# Shaping a nanobody against an SGNH/GDSL hydrolase

The target is an SGNH/GDSL hydrolase family protein from Bacteroidota, possibly a single domain of it.

Target sequence: MRNYKRRYLGFATLLVAFTFIAASFQTPKNVLIIGDSISIGYTPFIQKALTDVNVEHNPGNGGPTTRGVQNIEKWLGDREWDVITFNFGLHDMVHRDSSNKYDVVKGKISVPLEDYRKNLQAIVDKLKETTATIIFINTTTVPENAAGRKVESPAQYNKIALEVMKKNKIEVLDLYKTSLTVHPANSKPGNVHYTEQGYELLAQPITDKIKSLLKK

Starting nanobody sequence: QVQLVETGGGLVQPGGSLRLSCAASGFTFQYSVMGWARQVPGKGLEWVSYIRRNGATEYQDSVKGRFTISRDNAKSTVYLQMNSLKPEDTAVYYCATFRRLRGGLVRIRSWGQGTQVTVSS

Computed backbone of the complex, before any changes:
């Protein structure tokens, strides 16, 4: 007569062993931050806040959307991503003269608004091929007297970005609104960048959003 | 630079077994979708099996129940246990990285130089 009790115990033991094996295959959630010097600045604070999450930035400065179009496949790499955040704008709206210096008077816009629209759509097309949850981080404020940039440009570029993201059903995190509060006390005059404390403050809403997206 | 080196191919009789191994380097193995593709004579490259970073596996219908994929992240190695081999399994087998796409599709990203598997009497 077969021992039914030993068979059920064997199944329970196998189930526990299978559970431990499944747990050992769990890797951390994997987040890619695509962006420029602003995202380089706030990424370390996101990494510090999300200790059980692998948070990586694209190599170097993501620059303008033209660089994004050329490099998006390389930045995505062979890795599976759970969340991708991306931002482009400050390098697109900057005016450069023939010597590649910042100059709103003598320079030319780096990426005009309609090219910015086309480039963002091309980047979005590649991001949407992935299984990642995608969120756009809009462009932060430009202070008075910023070299090569106009104070009104973030509003113009962020309007185009919002149109592209709405068309593609991509959520936008309004970091511009945060930057209006953070930048005045956490920057040098005329500089689009932030102090370390300023970057920590910018990181907070992004960290909270990433946490929310990873729970779904 | 991505490097994928396959071993374990050879000649085997129908019904036999082989185990393929793939040593990987030059990328962050533990976050990648790893797997196997094959080139059957006279046909194009087709995916065979892949394993996600969390251990979840997928198999082509023609190999389901006969082939088992596994990975060892500590050794950066992926394996393919091939049982109940058939003549139609004769192919060059490539270790590969994959990108999962929306809609359940996969794209082969990088692959090695391959190992020959021949199933013949």
């Amino acid at each position: 007569m077969r021992n039914y009790k030993r068979r059920y115990l064997g199944f329970a033991t196998l189930l526990v062993a299978f559970t431990f094996i499944a747990a050992s295959f769990q890797t951390p959630k994997n987040v890619l931050i695509i962006g420029d010097s602003i995202s380089i600045g706030y990424t370390p604070f996101i990494q510090k806040a999300l200790t059980d999450v692998n948070v990586e930035h694209n190599p170097g400065n993501g620059g303008p959307t033209t660089r994004g179009v050329q490099n998006i496949e390389k930045w995505l790499g062979d890795r599976e991503w759970d969340v991708i955040t991306f931002n482009f704008g400050l390098h697109d709206m900057v005016h450069r003269d023939s010597s590649n210096k910042y100059d709103v008077v003598k320079g030319k816009i780096s990426v005009p608004l309609e090219d910015y629209r086309k480039n963002l759509q091309a980047i979005v097309d590649k991001l949407k091929e992935t299984t990642a949850t995608i969120i756009f981080i809009n462009t932060t404020t430009v202070p008075e007297n910023a070299a090569g940039r106009k104070v009104e440009s973030p509003a113009q570029y962020n309007k185009i970005a919002l149109e592209v993201m709405k068309k593609n059903k991509i959520e936008v995190l309004d970091l511009y609104k945060t930057s209006l509060t953070v930048h005045p006390a956490n920057s040098k005059p005329g500089n689009v960048h932030y102090t370390e404390q300023g970057y920590e403050l910018l990181a907070q809403p992004i960290t909270d959003k990433i946490k929310s997206l990873l729970k779904k | 630079q991505v490097q994928l080196v396959e071993t374990g191919g050879g000649l085997v009789q129908p019904g036999g077994s082989l185990r393929l191994s793939c040593a990987a380097s030059g990328f962050t193995f533990q976050y990648s979708v790893m797997g196997w593709a094959r080139q059957v004579p006279g046909k194009g490259l087709e995916w065979v099996s892949y394993i996600r970073r969390n251990g979840a596996t997928e198999y082509q219908d023609s190999v389901k129940g006969r082939f088992t994929i596994s990975r060892d992240n500590a050794k950066s190695t992926v394996y393919l246990q091939m049982n109940s081999l058939k003549p139609e399994d004769t192919a060059v087998y490539y270790c590969a990285t994959f990108r999962r796409l929306r809609g359940g599709l996969v794209r082969i990203r990088s692959w090695g130089q391959g190992t020959q598997v021949t199933v013949s009497s």

The site on the target includes a loop running from Gly77 to Glu80, the helical residues Glu73, Leu76, Lys128 and Glu129, and further loop residues at Thr27 and from Thr130 to Ala132. Numbering is sequential along each chain, with no antibody scheme applied.

Nothing here is measured: structures and binding outcomes alike are computational predictions. Each trial makes its swaps in the best design so far, called the incumbent.

## Trial 1

Problem: What is the expected binding outcome of R53P+R100S relative to the starting design?

Solution: Likely impaired, so the starting design stays. The binder's Arg53 in CDR2 forms salt bridges with the target's Glu80 and Asp82, and Arg100 in CDR3 also pairs with Glu80. Neither proline nor serine supplies that charge, a plausible cause, though the variant cannot be placed reliably on the target.

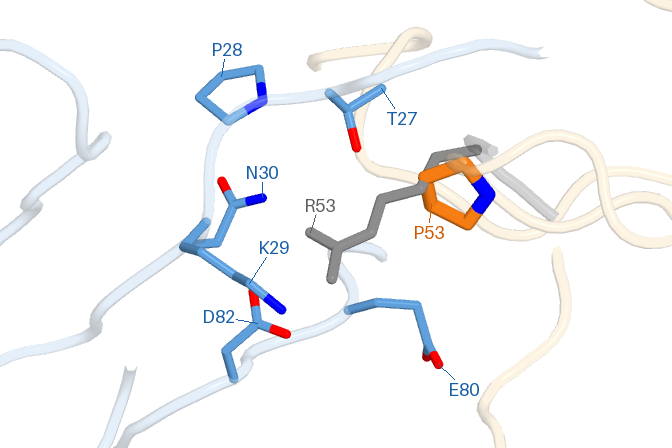
R53P near the target's Glu80 and Asp82, with the old side chain gray, the new one orange and target residues blue. Here and below, any dashes link polar atoms that lie close in one sampled model; the text counts only contacts that most of the models share.

## Trial 2

Problem: Would dropping F98S+L101F from the panel mean missing a better binder?

Solution: No, predicted binding declines sharply. In the incumbent's CDR3, Phe98 only grazes the target's Asp78, and Leu101 rests against the target's Glu129. The variant has no dependable binding geometry, and these modest contacts do not explain so large a loss.

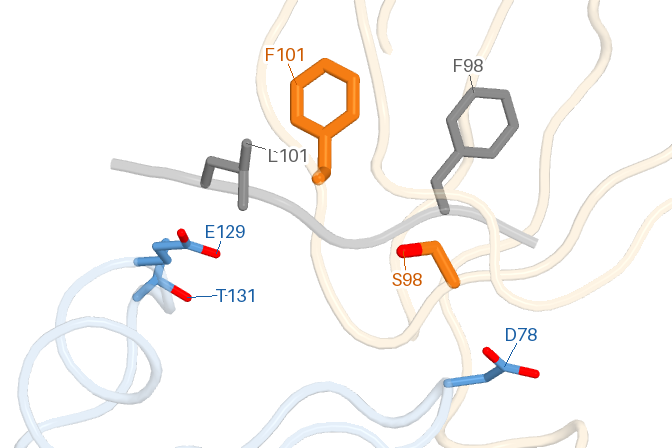
L101F and F98S laid onto the incumbent's pose, with the target's Asp78, Glu129 and Thr131.

## Trial 3

Problem: What happens to binding when the nanobody carries Y31F+R100W?

Solution: It is predicted to deteriorate. Tyr31 in CDR1 lies against the target's Thr27, Pro28, Asn30, Asn54 and Arg79. Phenylalanine keeps the ring without its hydroxyl, while tryptophan at binder position 100 cannot form a salt bridge with the target's Glu80. Either swap could be responsible, and the new contacts are uncertain.

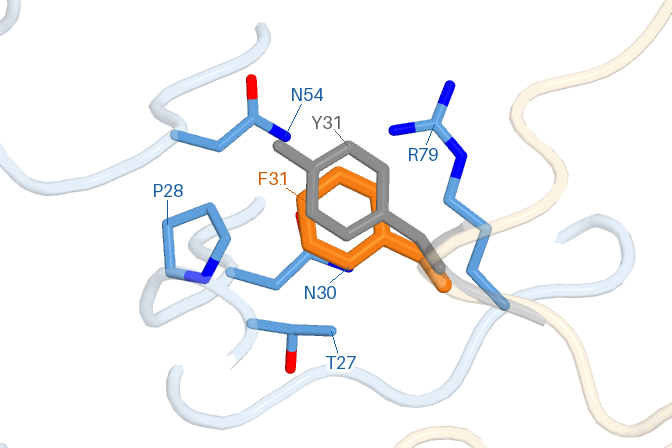
Y31F among the target's Thr27, Pro28, Asn30, Asn54 and Arg79.

## Trial 4

Problem: How does R53M+G55S affect the thermodynamic favourability of binding?

Solution: It is computed to stay about level, and the incumbent remains. The binder's Met53 gives up two salt bridges but leans on the target's Asn30 and Glu80, with a backbone hydrogen bond to Thr27. Binder position 55 makes no lasting contact either way. The charge at 53 therefore seems dispensable.

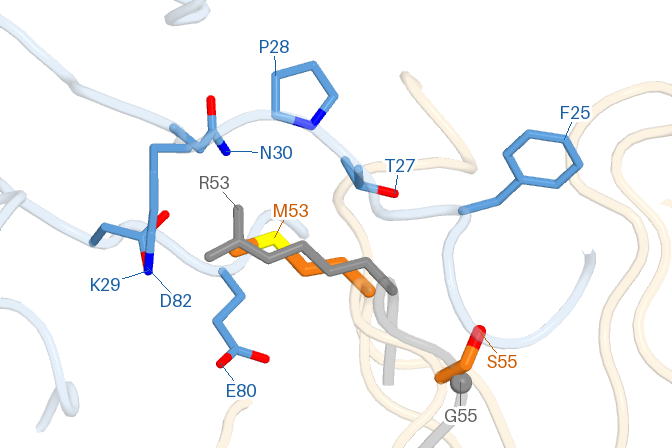
R53M and G55S with the target's Thr27, Asn30, Glu80 and Asp82.

## Trial 5

Problem: What happens to binding if we go with F27I+Y31E+L101R?

Solution: Predicted binding improves, and all three swaps enter the incumbent. The binder's Glu31 trades tyrosine's broad packing for a salt bridge with the target's Arg79 and a hydrogen bond to Asn30. The binder's Ile27 brushes Asp78 and its Arg101 still rests on Glu129, while its Thr28 and Ser32 lose hydrogen bonds. The new charge pair may drive the gain, but it is not tested alone.

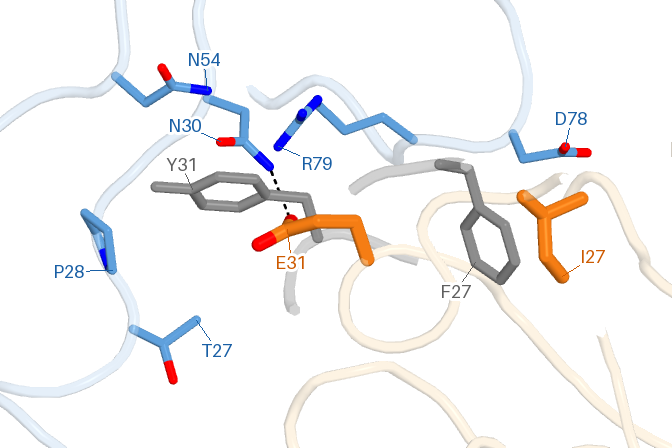
Y31E and F27I with the target's Asn30, Asp78 and Arg79.

## Trial 6

Problem: Is the effect of S32V+R53Y on affinity enhancing, neutral or detrimental?

Solution: Strongly detrimental, by prediction. Ser32 in CDR1 sits at the edge of the target's Asp78, and the binder's Arg53 now bonds to the target's Pro28 backbone and Asp82. No trustworthy pose emerges. Branched, nonpolar valine may suit the acidic loop poorly, or tyrosine may be too bulky.

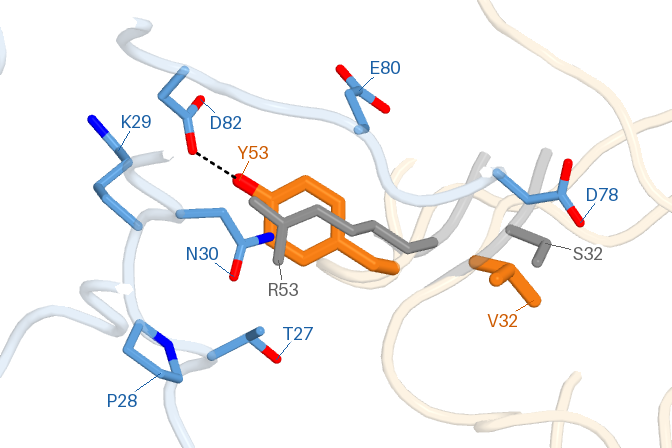
R53Y and S32V near the target's Pro28, Asp78 and Asp82.

## Trial 7

Problem: What is the expected binding outcome of S32D+R53K relative to the incumbent?

Solution: Likely much impaired. Lysine preserves the charge at binder position 53, but aspartate at 32 puts an acid where serine skims the target's Asp78. Repulsion is a reasonable inference, although the variant's placement is unresolved.

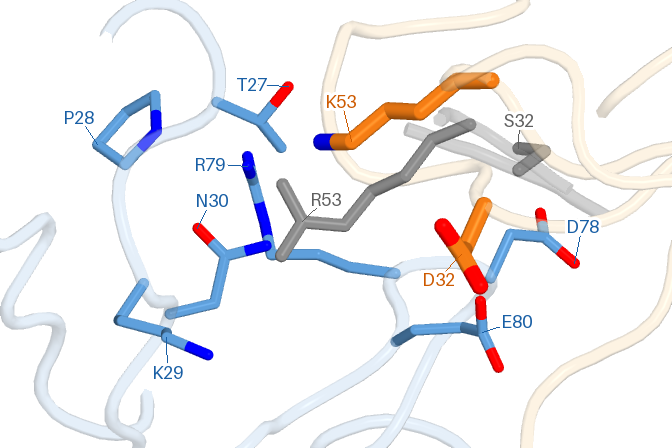
R53K and S32D laid onto the incumbent's pose, with the target's Pro28, Asp78 and Glu80.

## Trial 8

Problem: Would dropping E31D+R107Y+R109N from the panel mean missing a better binder?

Solution: No, modelled binding falls steeply. In CDR3, Arg107 pairs with the target's Glu73, while Arg109 holds the target's Asp78 and Gly77 backbone. Both charges disappear, and the binder's shorter Asp31 may reach the target's Arg79 less easily. With no reliable pose, these effects cannot be separated.

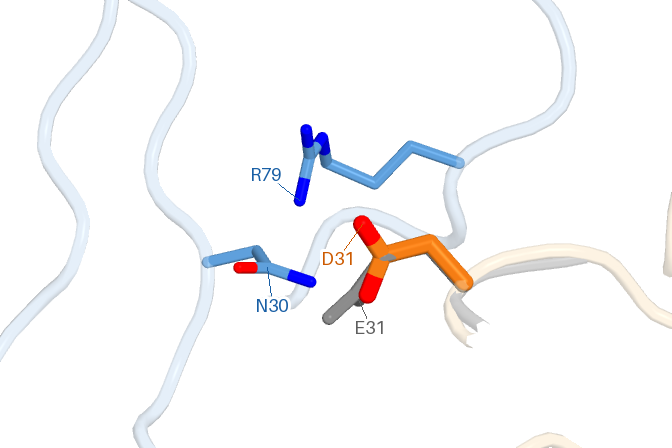
E31D laid onto the incumbent's pose, beside the target's Asn30 and Arg79.

## Trial 9

Problem: What happens to binding when the nanobody carries R53K+R100T?

Solution: It is predicted to deteriorate greatly. The binder's Arg100 pairs with the target's Glu80 and lies against Thr131, and threonine has neither its reach nor its charge. The new contacts are unclear. Since binder position 53 tolerates methionine, suspicion falls on R100T, though lysine is not cleared.

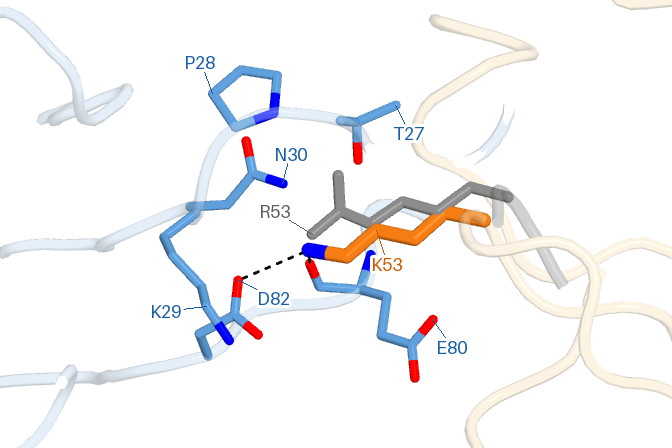
R53K near the target's Pro28, Glu80 and Asp82.

## Trial 10

Problem: How does E31Y+R99I affect the thermodynamic favourability of binding?

Solution: Computed favourability goes far down. Arg99 in CDR3 grips the target three ways: a salt bridge to Glu73, packing against Leu76 and a hydrogen bond to the Gly77 backbone. Isoleucine could offer only packing, and restoring the binder's Tyr31 removes the charge pair with the target's Arg79. The variant finds no convincing position.

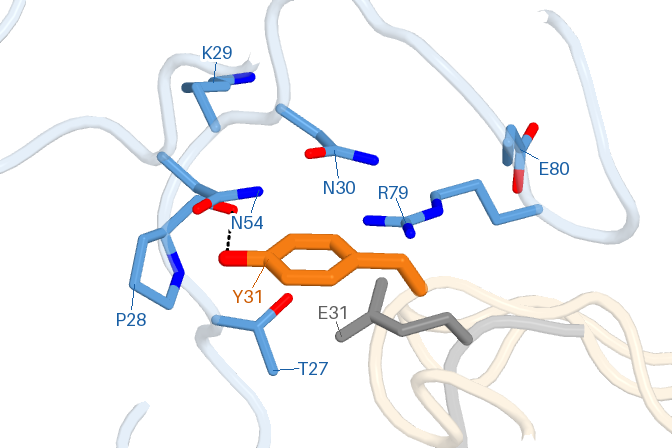
E31Y with the target's Asn30, Asn54 and Arg79.

## Trial 11

Problem: What happens to binding if we go with R99Y+R100A?

Solution: It is expected to get much weaker. These neighbouring binder arginines engage the target's Glu73 and Glu80 respectively. Tyrosine and alanine are uncharged, which probably explains why no well-defined complex results.

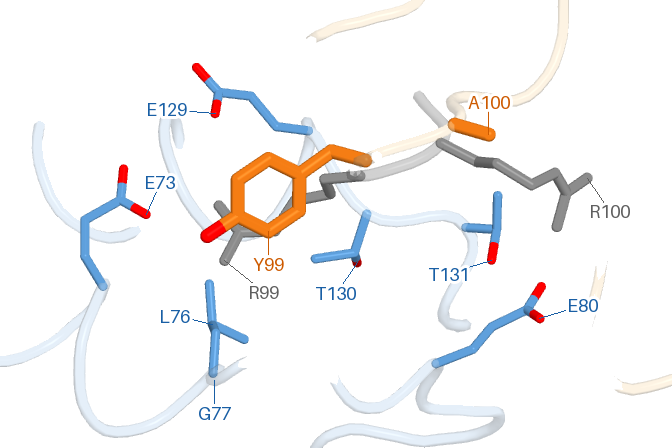
R99Y and R100A with the target's Glu73, Leu76, Glu80 and Thr131.

## Trial 12

Problem: Is the effect of R102Q+R107T on affinity enhancing, neutral or detrimental?

Solution: About neutral in the prediction, so the incumbent stands. The binder's Gln102 loses arginine's hydrogen bond to the target's Ala132 backbone and merely skims Thr130 and Thr131. The binder's Thr107 loses the salt bridge to the target's Glu73. Apparently not every CDR3 arginine is essential, even when it makes contacts.

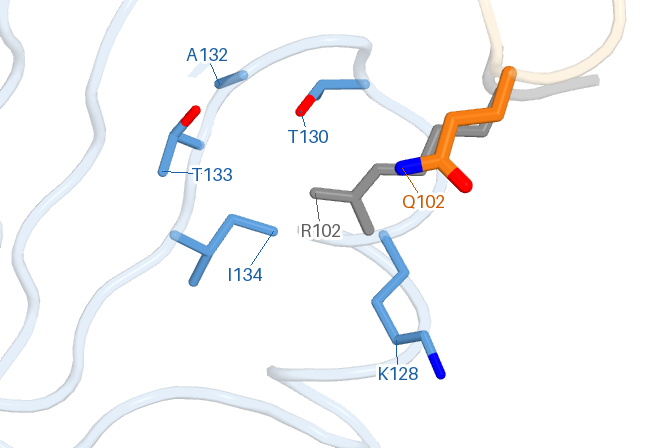
R102Q near the target's Lys128, Thr130 and Ala132.

## Trial 13

Problem: What is the expected binding outcome of R53S+R101L relative to the incumbent?

Solution: Likely improved, and both swaps carry forward. The binder's Ser53 gives up the target's Pro28 and Asp82 and scarcely meets Thr27, while the restored Leu101 still lies against the target's Glu129. The binder's Arg102 gains a backbone-to-backbone hydrogen bond with Glu129, and its Glu31 loses the bond to Asn30. CDR3 may sit better, but the contacts explain the gain only partly.

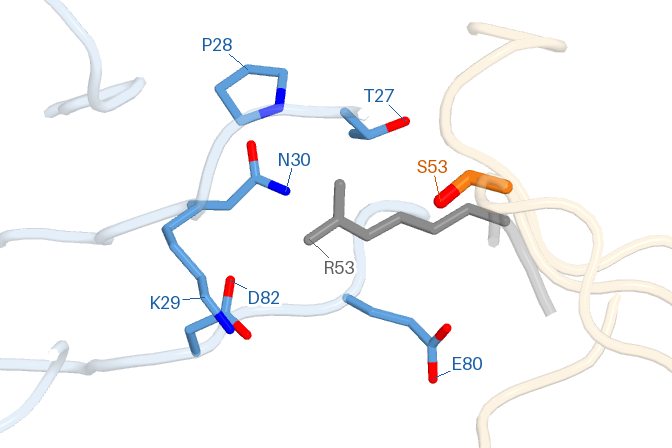
R53S near the target's Thr27, Pro28 and Asp82.

## Trial 14

Problem: Would dropping R102K+L105G from the panel mean missing a better binder?

Solution: Yes, it is predicted to bind better and becomes the incumbent. The binder's Lys102 keeps the backbone bond with the target's Glu129 but sheds arginine's hydrogen bonds to the backbones of Lys128, Thr130 and Ala132. Position 105 in CDR3 has no persistent target contact before or after. The contacts do not account for this gain.

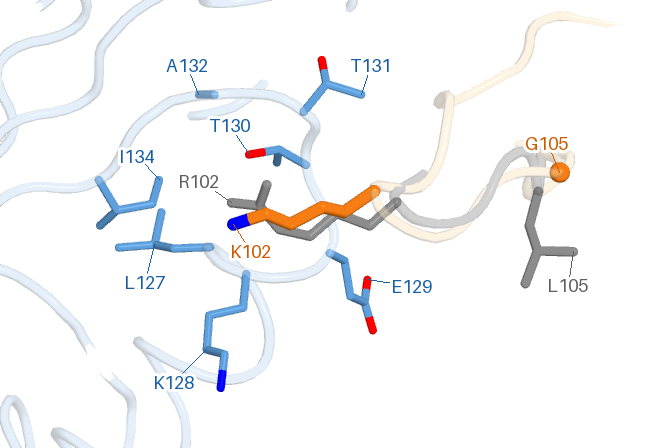
R102K and L105G with the target's Lys128, Glu129, Thr130 and Ala132.

## Trial 15

Problem: What happens to binding when the nanobody carries T28N+R99N+R109Y?

Solution: It is predicted to deteriorate severely. Thr28 in CDR1 hardly reaches the target, whereas the binder's Arg99 and Arg109 both bond to the target's Gly77 backbone and pair with Glu73 and Asp78 respectively. Losing both arginines is the likelier cause, though the variant has no settled pose.

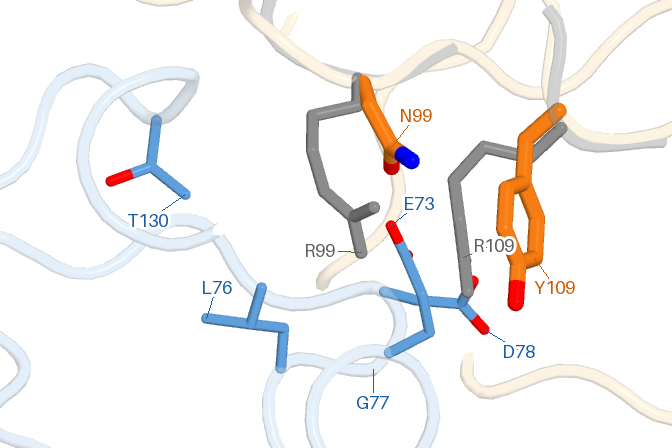
R99N and R109Y laid onto the incumbent's pose, with the target's Glu73, Gly77 and Asp78.

## Trial 16

Problem: How does T28I+S32P+R52K affect the thermodynamic favourability of binding?

Solution: Computed favourability goes down. Arg52 in CDR2 forms a salt bridge with the target's Glu80, which lysine only just reaches. In CDR1, Pro32 presses against the target's Asp78 and Ile28 makes no stable contact. The binder's Arg109 gains a bridge to the target's Glu73, but the lost Glu80 pairing or proline's rigidity may outweigh it.

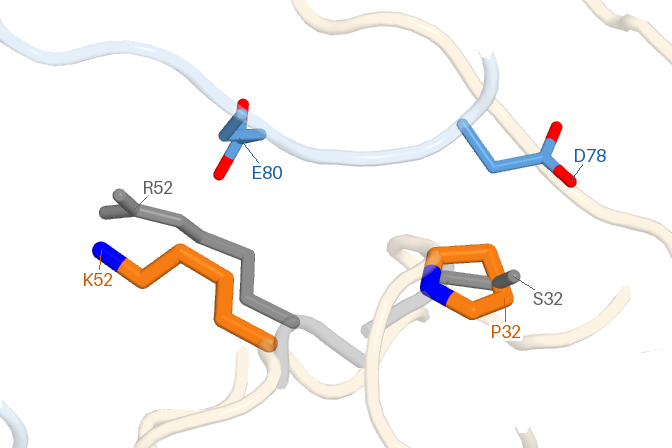
S32P and R52K with the target's Asp78 and Glu80.

## Trial 17

Problem: What happens to binding if we go with S32Y+R109K?

Solution: It is expected to get much weaker. The binder's Tyr32 lies against the target's Asp78 and Arg79, and its Thr97 and Ser110 gain hydrogen bonds to Asp78. However, the binder's Lys109 loses the Asp78 salt bridge and Gly77 backbone bond, pairing instead with the target's Glu73, which the binder's Arg107 releases. Charge alone may not replace arginine's forked, hydrogen-bonding tip, though tyrosine's bulk could also contribute.

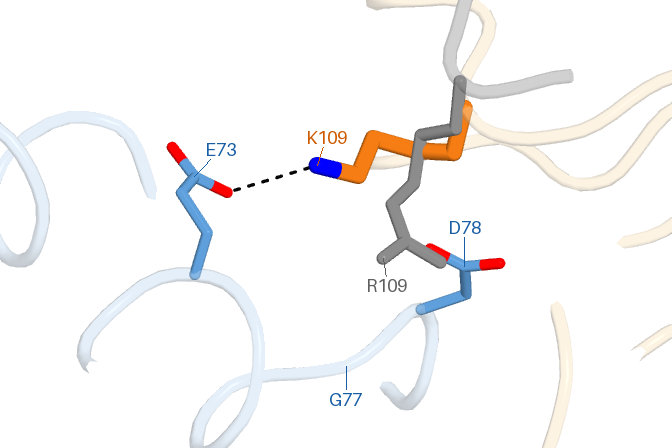
R109K with the target's Glu73, Gly77 and Asp78.

## What this target wants

The best design comes from trial 14 and differs from the start by F27I+Y31E+R53S+R102K+L105G. It is predicted to bind far better than the starting nanobody, with moderate confidence in the modelled interface.

Final sequence: QVQLVETGGGLVQPGGSLRLSCAASGITFQESVMGWARQVPGKGLEWVSYIRSNGATEYQDSVKGRFTISRDNAKSTVYLQMNSLKPEDTAVYYCATFRRLKGGGVRIRSWGQGTQVTVSS

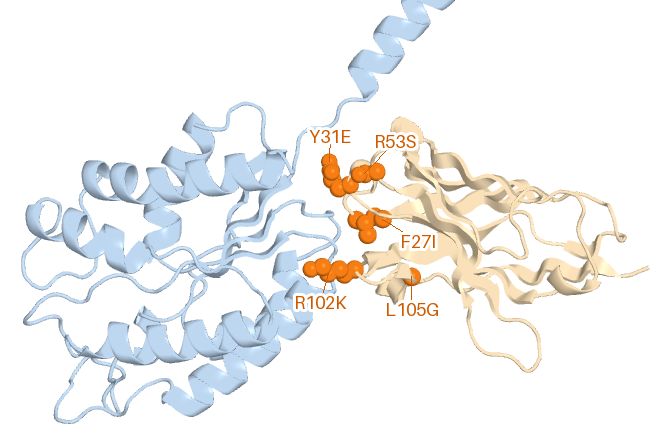
The final complex, with the target pale blue, the binder pale orange and side chains that differ from the start as orange spheres.

The predictions favour arginines facing the target's acids: binder Arg99 for Glu73, Arg109 for Asp78, and Arg52 and Arg100 for Glu80. Arg99 and Arg109 also hold the target's Gly77 backbone. Every variant replacing one of these four fares worse, even with lysine, although other swaps always come along.

Elsewhere on the binder, the favoured design has glutamate at 31 opposite the target's Arg79, Val33 against Glu80, and a backbone bond from Lys102 to Glu129. Positions 53, 101, 102 and 107 can do without arginine, so placement of charge seems to matter more than its total. The predictions favour keeping a small serine at 32, avoiding acidic, branched, rigid or bulky replacements there, and leaving Phe98 in place, since its one replacement accompanies a large, unexplained loss.